# Designing a minibinder for a META domain-containing protein

The target is a META domain-containing protein from Cyanophyceae, the cyanobacteria; the sequence may represent just one of its domains.

Target sequence: MAQSPSLSGSWRLTSMAETALPTPMVPSGELTVDFAGDRISGSGGCNRFTGGYEAKGEQLIIGTLGSTRKACESGKMDQEMRYLMALQGAQRYEINSRGELSIFYETEQNSGVLRFTSSAVRGLW

The site spans strands that include Thr50 to Glu54 and Ile61 to Ser67, a loop around Arg69, a helical face from Ser74 to Gln88, and a loop bearing Glu108 and Gln109. The binder is a helical protein of 90 residues.

Starting binder: DDDDDALLNMPPEDELEEFDEWSRWVLRMMRRQLRQLLRERRRARGSSKRKRRRIRREIRQQRRRIRRFKKWAKKMRKFVERWVRRKLQQ

Computed backbone of the complex, before any changes:
């Protein structure tokens, strides 16, 4: 039961580590991803995004992400671009016993891990 | 039911066009940021050596990011084409 928690649900990004960088990036603002059915959606800090995904075992494939096109300050835009590129490079995922999600990704330039905490069950009380 | 609703309900046949529009938009923003850095370099002519060196480093980094994004987008576009084709066959 707790051993194989579902990917389905809402997640908030807590860090983004890249192999080439010594320190993980801690997001400025709230970067999220929701998995529901065969789709994902969320916020990249400036814009909202949506797309399709497939998961089998630990394998994760995120398809095309569409996004709104609001302009924000350059730091937010850089962070959002890196997050969305990382998501689209997803290879596999793990959820630990504390319910924390890790998505392992590879892009042309980088590899790394996105780490999330669940936001659906914490409530906003 | 505006732009956000249309995005959430994007049909598979529109995904490739959306990717092209998104990648073009990202490049536009990255180039705008580069132009801002070039203006900062001009304004920093009388500034400290450390500040001038930082700005030059940021310009090099931004040019590298643009080049790498273009390379990624080209490869990702091929993935998007396959993904769309698969979804249309379902």
């Amino acid at each position: 039961m707790a051993q194989s928690p579902s990917l389905s649900g809402s997640w908030r990004l807590t860090s983004m580590a890249e192999t080439a960088l010594p320190t993980p990036m801690v997001p400025s603002g709230e970067l999220t991803v929701d998995f529901a059915g065969d789709r994902i959606s969320g916020s990249g800090g400036c814009n909202r995004f949506t797309g399709g995904y497939e998961a089998k075992g630990e394998q994760l494939i995120i398809g095309t992400l569409g996004s709104t096109r609001k302009a924000c300050e350059s730091g937010k835009m850089d962070q959002e671009m890196r997050y969305l590129m990382a998501l689209q490079g997803a290879q596999r995922y793990e959820i630990n016993s504390r319910g924390e999600l890790s998505i392992f990704y590879e892009t042309e330039q980088n590899s790394g891990v996105l780490r999330f905490t669940s936001s659906a069950v914490r409530g906003l009380w | 039911d505006d732009d956000d609703d249309a995005l959430l309900n994007m049909p598979p046949e529109d995904e490739l066009e959306e990717f092209d529009e998104w990648s073009r938009w990202v490049l536009r923003m990255m180039r705008r940021q580069l132009r801002q850095l070039l203006r900062e370099r001009r304004r920093a002519r009388g500034s400290s050596k450390r500040k001038r060196r930082r700005i030059r480093r940021e310009i090099r980094q931004q040019r590298r990011r643009i080049r790498r994004f273009k390379k990624w987008a080209k490869k990702m576009r091929k993935f998007v084409e396959r993904w769309v084709r698969r979804k249309l066959q379902q």

All structures and outcomes here are computed predictions, untested by experiment.

## 1. Q33K + M76R

What does adding two positive charges do? The binder's Gln33, in helix 2, rests against target Ser74, and its Met76, in helix 3, against target Gln88. Predicted affinity rises sharply, making this mutant the best design so far. Lys33 only grazes Ser74, but Arg76 hydrogen-bonds to the target's Gln88 side chain and the backbone of Ile62, Gly63 and Gln88. Arginine's reach and multiple donors probably explain the gain, though neither substitution is tested alone.

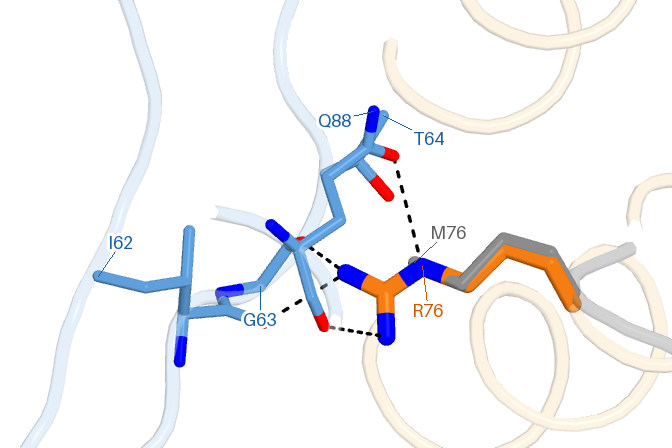
M76R beside target Ile62, Gly63, Thr64 and Gln88, with the old side chain gray, the new one orange and target residues blue. In every panel, a dashed line is a polar contact in that particular model; the text counts only contacts that most of the models share.

## 2. W25F + R76N

Can smaller side chains serve here? Binder Trp25, in helix 2, lies against target Arg69 and Met77, while Arg76 bonds to Ile62, Gly63 and Gln88. The pair is expected to reduce affinity greatly and is dropped. No reliable binding arrangement emerges. Asparagine may be too short to replace arginine, but this mutant cannot separate the two effects.

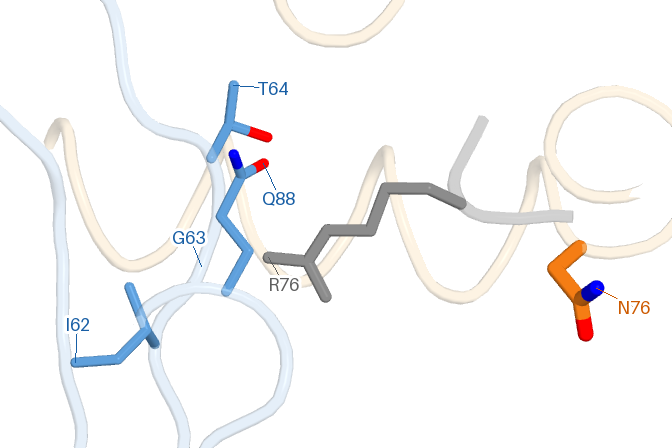
R76N, overlaid on the earlier pose, near target Ile62, Gly63, Thr64 and Gln88.

## 3. M10Q

Does a polar residue suit the binder's loop after helix 1? Met10 there just brushes target Arg39 and Gly66. Predicted affinity hardly moves, and methionine stays. Gln10 makes no lasting contact, suggesting that this position contributes little.

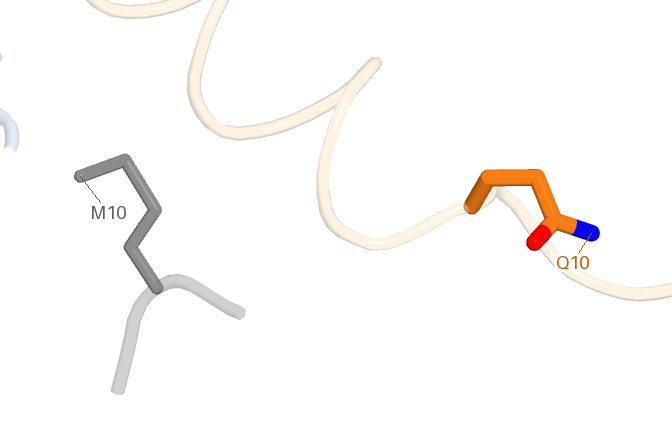
M10Q, with the old binder overlaid on the new pose and no target residue near enough to draw.

## 4. E18D + F69Y

How do two conservative substitutions fare? Binder Glu18, in helix 2, touches target Gly66, hydrogen-bonds to the Ser67 backbone and forms a salt bridge with Arg69. Binder Phe69, in helix 3, meets target Met85. Predicted affinity falls steeply, so neither is kept. Asp18 retains only the salt bridge, Tyr69 still meets Met85, and binder Trp83 loses target Ile61. The shorter acid or a hydroxyl in nonpolar surroundings could be responsible.

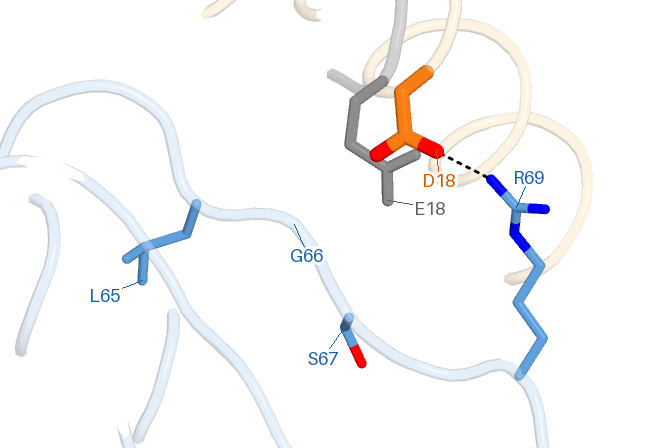
E18D beside target Leu65, Gly66, Ser67 and Arg69.

## 5. K33R

Does the kind of basic residue matter at binder position 33? Lys33 makes glancing contact with target Ser74. Predicted affinity is essentially unchanged, and lysine remains. Arg33 settles against Ser74 and binder Arg65 pairs with target Asp78, apparently without net benefit.

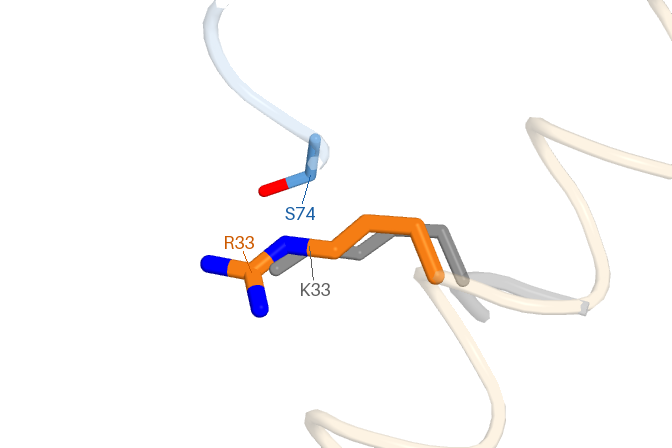
K33R beside target Ser74.

## 6. F19M

Can a flexible chain replace a ring in helix 2? Binder Phe19 only skims target Thr64 and Gln88. The substitution is expected to reduce affinity greatly and is discarded. Met19 has no steady contact, and the binder shifts: its Leu8, Glu15 and Glu18 lose their packing on target Thr50, Thr64 and Gly66, respectively, while its Arg28 approaches the like-charged target Arg69. Phenylalanine's own contacts hardly explain this; it may support the binder's shape.

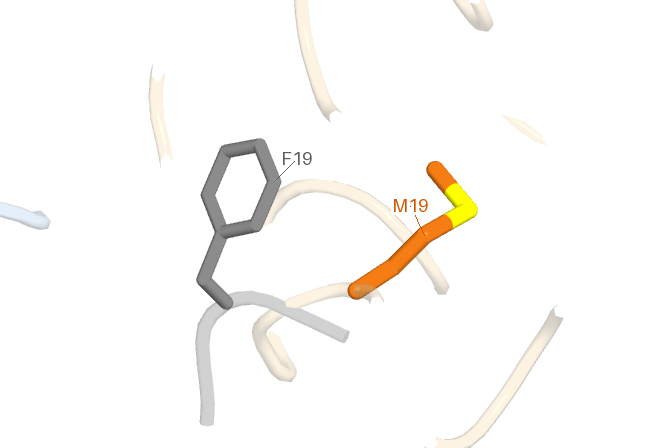
F19M, with the old binder overlaid on the new pose and no target residue within drawing range.

## 7. R68M + R76A

What happens when helix 3 gives up two arginines? Binder Arg68 touches target Gln109 and bonds to it through its own backbone; Arg76 bonds to Ile62, Gly63 and Gln88. Predicted affinity drops heavily, and both arginines stay. Met68 preserves the backbone bond, whereas Ala76 makes no stable contact. Losing the hydrogen bonds at 76 is the likelier cause.

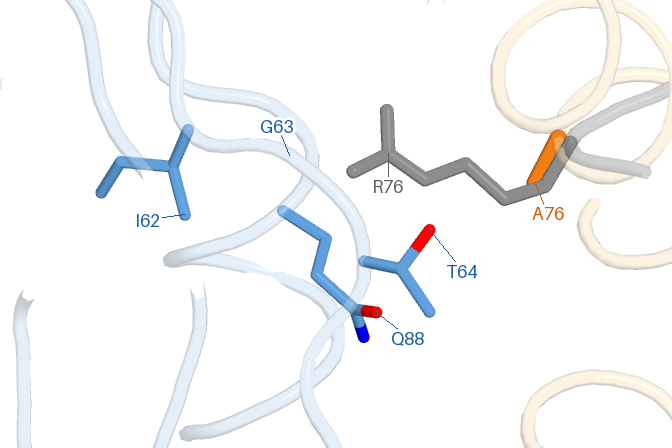
R76A near target Ile62, Gly63, Thr64 and Gln88.

## 8. V80N + W83M

How does the far end of helix 3 respond to different side chains? Binder Val80 rests on target Thr64, and Trp83 covers Gly52, Tyr53, Glu54, Ile61 and Gly63. A large fall in affinity is predicted, so the mutant is set aside. It has no convincing bound position. Glycines leave a flat surface that plausibly suits a broad ring, though the polar Asn80 may also contribute.

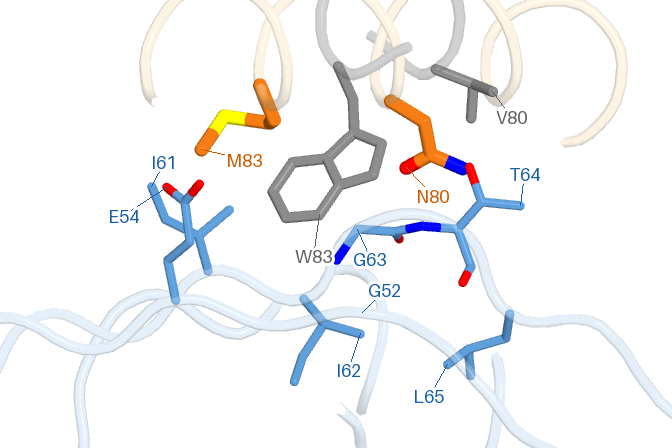
W83M and V80N, overlaid on the earlier pose, near target Gly52, Glu54 and Ile61 through Leu65.

## 9. W25F

What does this substitution do by itself? Binder Trp25 lies against target Arg69 and Met77. Predicted affinity rises, and the mutant becomes the best design so far. Phe25 keeps both contacts and adds target Lys70. Binder Met29 now reaches target Ala71 and Met77, and binder Arg32 bonds to the Cys72 backbone, although Glu18 releases target Gly66 and Ser67 and Glu21 loses its salt bridge to Arg69. The smaller ring may let helix 2 fit this loop more closely. The result also points to R76N as the trouble in mutant 2.

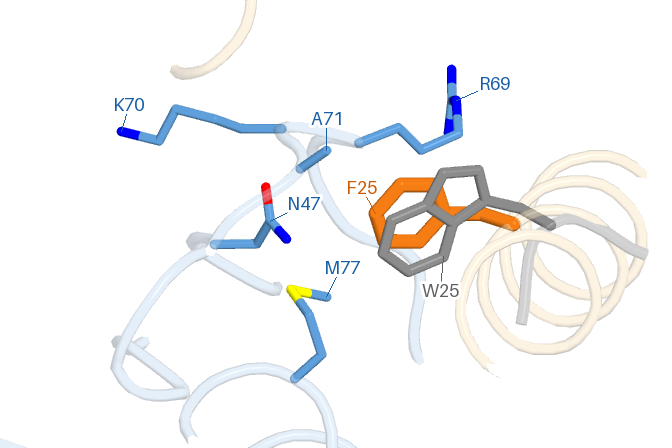
W25F among target Asn47, Arg69, Lys70, Ala71 and Met77.

## 10. E18L + R32P

What if helix 2 exchanges two charged residues for nonpolar ones? Binder Glu18 pairs with target Arg69, and Arg32 bonds to the Cys72 backbone. Predicted affinity falls, and the pair is not adopted. Leu18 touches Gly66 but cannot form a salt bridge, while Pro32 has no persistent contact. Either loss could matter, as could proline's tendency to disrupt helices.

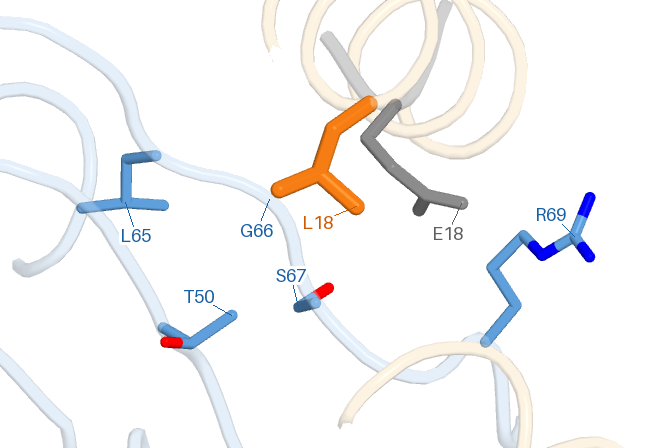
E18L near target Thr50, Leu65, Gly66, Ser67 and Arg69.

## 11. M10L + R68N

What follows from changing the loop and helix 3 together? Binder Met10 brushes target Arg39, Thr50 and Gly66, and Arg68 leans on Gln109. Little change in affinity is expected, so the best design so far stands. Leu10 grazes Arg39 and Asn68 still meets Gln109, suggesting that both positions have some latitude.

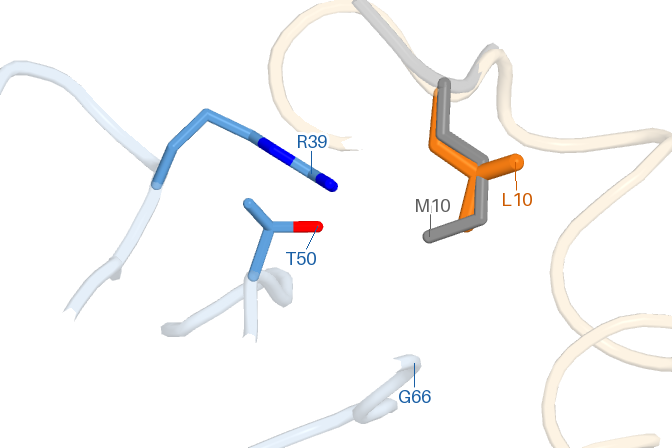
M10L near target Arg39, Thr50 and Gly66.

## 12. L7V + R76L

Will branched nonpolar residues suit these positions? Binder Leu7, in helix 1, sits on target Thr50, Gly66 and Ser67; Arg76 bonds to Ile62, Gly63 and Gln88. Predicted affinity plunges, and neither substitution survives. The complex cannot be modelled with confidence. Leucine lacks arginine's side-chain donors, a likely explanation, though valine's shorter reach may add to the loss.

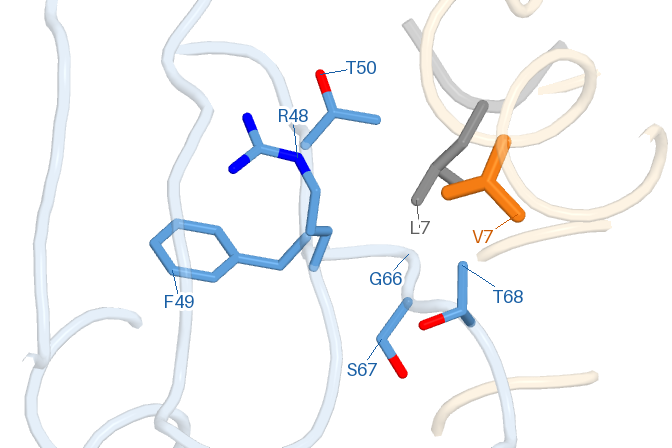
L7V near target Arg48, Phe49, Thr50, Gly66, Ser67 and Thr68.

## 13. F19M + V26M

How does helix 2 take two methionines? Binder Phe19 lightly touches target Leu65 and Gln88, and Val26 meets Met81. The mutant is expected to reduce affinity substantially and is left behind. Met26 still meets Met81, but Met19 makes no steady contact, and salt bridges from binder Glu18 to target Arg69 and binder Arg86 to target Glu54 disappear. Given mutant 6, F19M could account for the decline.

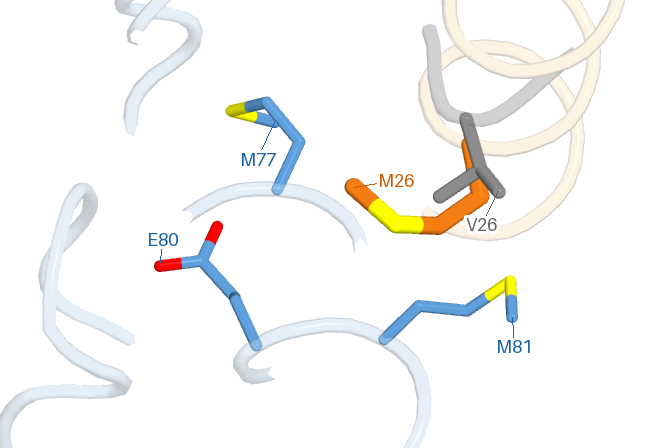
V26M beside target Met77, Glu80 and Met81.

## 14. F19I + W83A

Can aliphatic residues stand in for two aromatics? Binder Phe19 skims target Leu65 and Gln88, while Trp83 spreads from Gly52–Glu54 to Ile61, Gly63 and Thr64. Predicted affinity falls a long way, and both rings are retained. Ile19 grazes Gln88, Ala83 holds no contact, and binder Phe79 loses target Gly63. Uncovering the strands probably hurts, but position 19 is also sensitive.

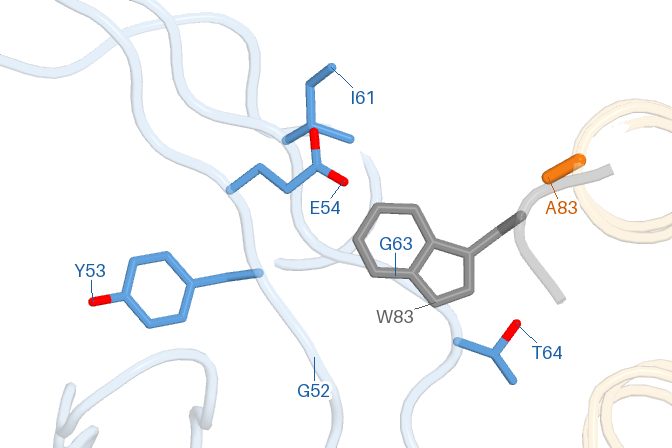
W83A over target Gly52, Tyr53, Glu54, Ile61, Gly63 and Thr64.

## 15. E15R + F25Y

What do a charge reversal and an added hydroxyl do? In helix 2, binder Glu15 pairs with target Arg39 and touches Thr64; Phe25 contacts Arg69, Lys70 and Met77. Affinity is predicted to fall markedly, so both are rejected. Arg15 now sits near Arg39, where repulsion is likely. Tyr25 gains a bond to the Lys70 backbone, but binder Met29 and Arg32 lose target Met77 and Cys72, respectively. Either substitution may be at fault.

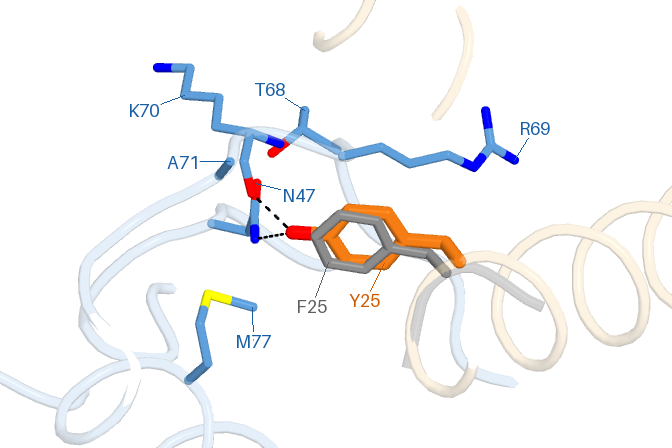
F25Y among target Asn47, Thr68, Arg69, Lys70, Ala71 and Met77.

## 16. R68N

What does asparagine at binder position 68 do alone? Arg68 rests against target Gln109. Predicted affinity holds level, and arginine is kept. Asn68 makes the same contact, so length and charge appear unimportant here.

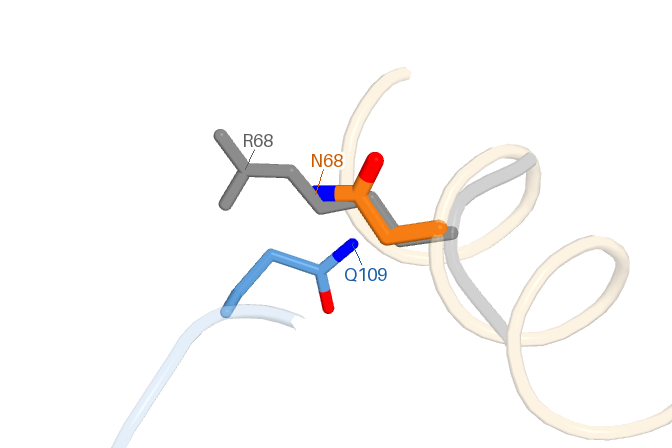
R68N beside target Gln109.

## 17. M29Y

How does a polar aromatic fit at binder position 29? Met29, in helix 2, touches target Ala71 and Met77. The substitution is expected to leave affinity about the same and is not carried forward. Tyr29 hydrogen-bonds to target Ser74 and Asp78 and still meets Met77, but binder Arg32 loses its bond to Cys72. These gains and losses may cancel.

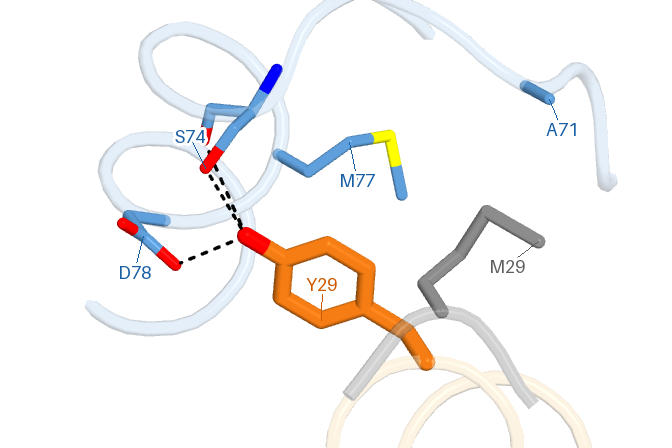
M29Y near target Ala71, Ser74, Met77 and Asp78.

## What this target wants from a binder

The best design overall is mutant 9, carrying W25F + Q33K + M76R. Its interface is modelled confidently, and its predicted affinity is far above the starting design's.

Final binder: DDDDDALLNMPPEDELEEFDEWSRFVLRMMRRKLRQLLRERRRARGSSKRKRRRIRREIRQQRRRIRRFKKWAKKRRKFVERWVRRKLQQ

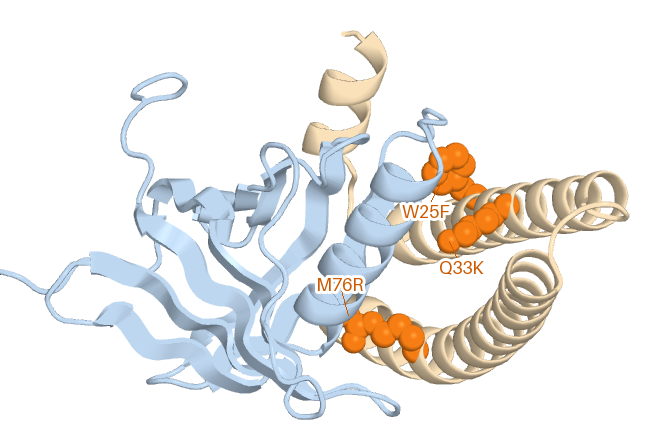
The whole final complex, with the target pale blue, the binder pale orange and side chains that differ from the start as orange spheres.

In binder helix 3, the predictions favor arginine at 76, donating hydrogen bonds around target Ile62, Gly63 and Gln88, and a broad tryptophan at 83 over the strands. Every mutant replacing either fares much worse, although each carries a second substitution. Binder Phe69, Trp72, Phe79 and Val80 supply further packing, while Lys75 pairs with target Glu108, and Arg86 and Lys87 with target Glu54.

In binder helix 2, the predictions favor phenylalanine over tryptophan at 25, against target Arg69, Lys70 and Met77, and phenylalanine at 19 despite its slight contact. Binder Trp22, Val26 and Met29 cover the target's nonpolar helical face, and Leu7 in helix 1 covers target Thr50 and Gly66. Glutamates at binder positions 15 and 18 appear to suit target Arg39 and Arg69.

Binder positions 10, 29, 33 and 68 tolerate the alternatives tried, with no predicted gain from their extra contacts. The predictions argue against short or nonpolar residues at 76, smaller side chains at 83, methionine at 19, and a positive charge facing target Arg39.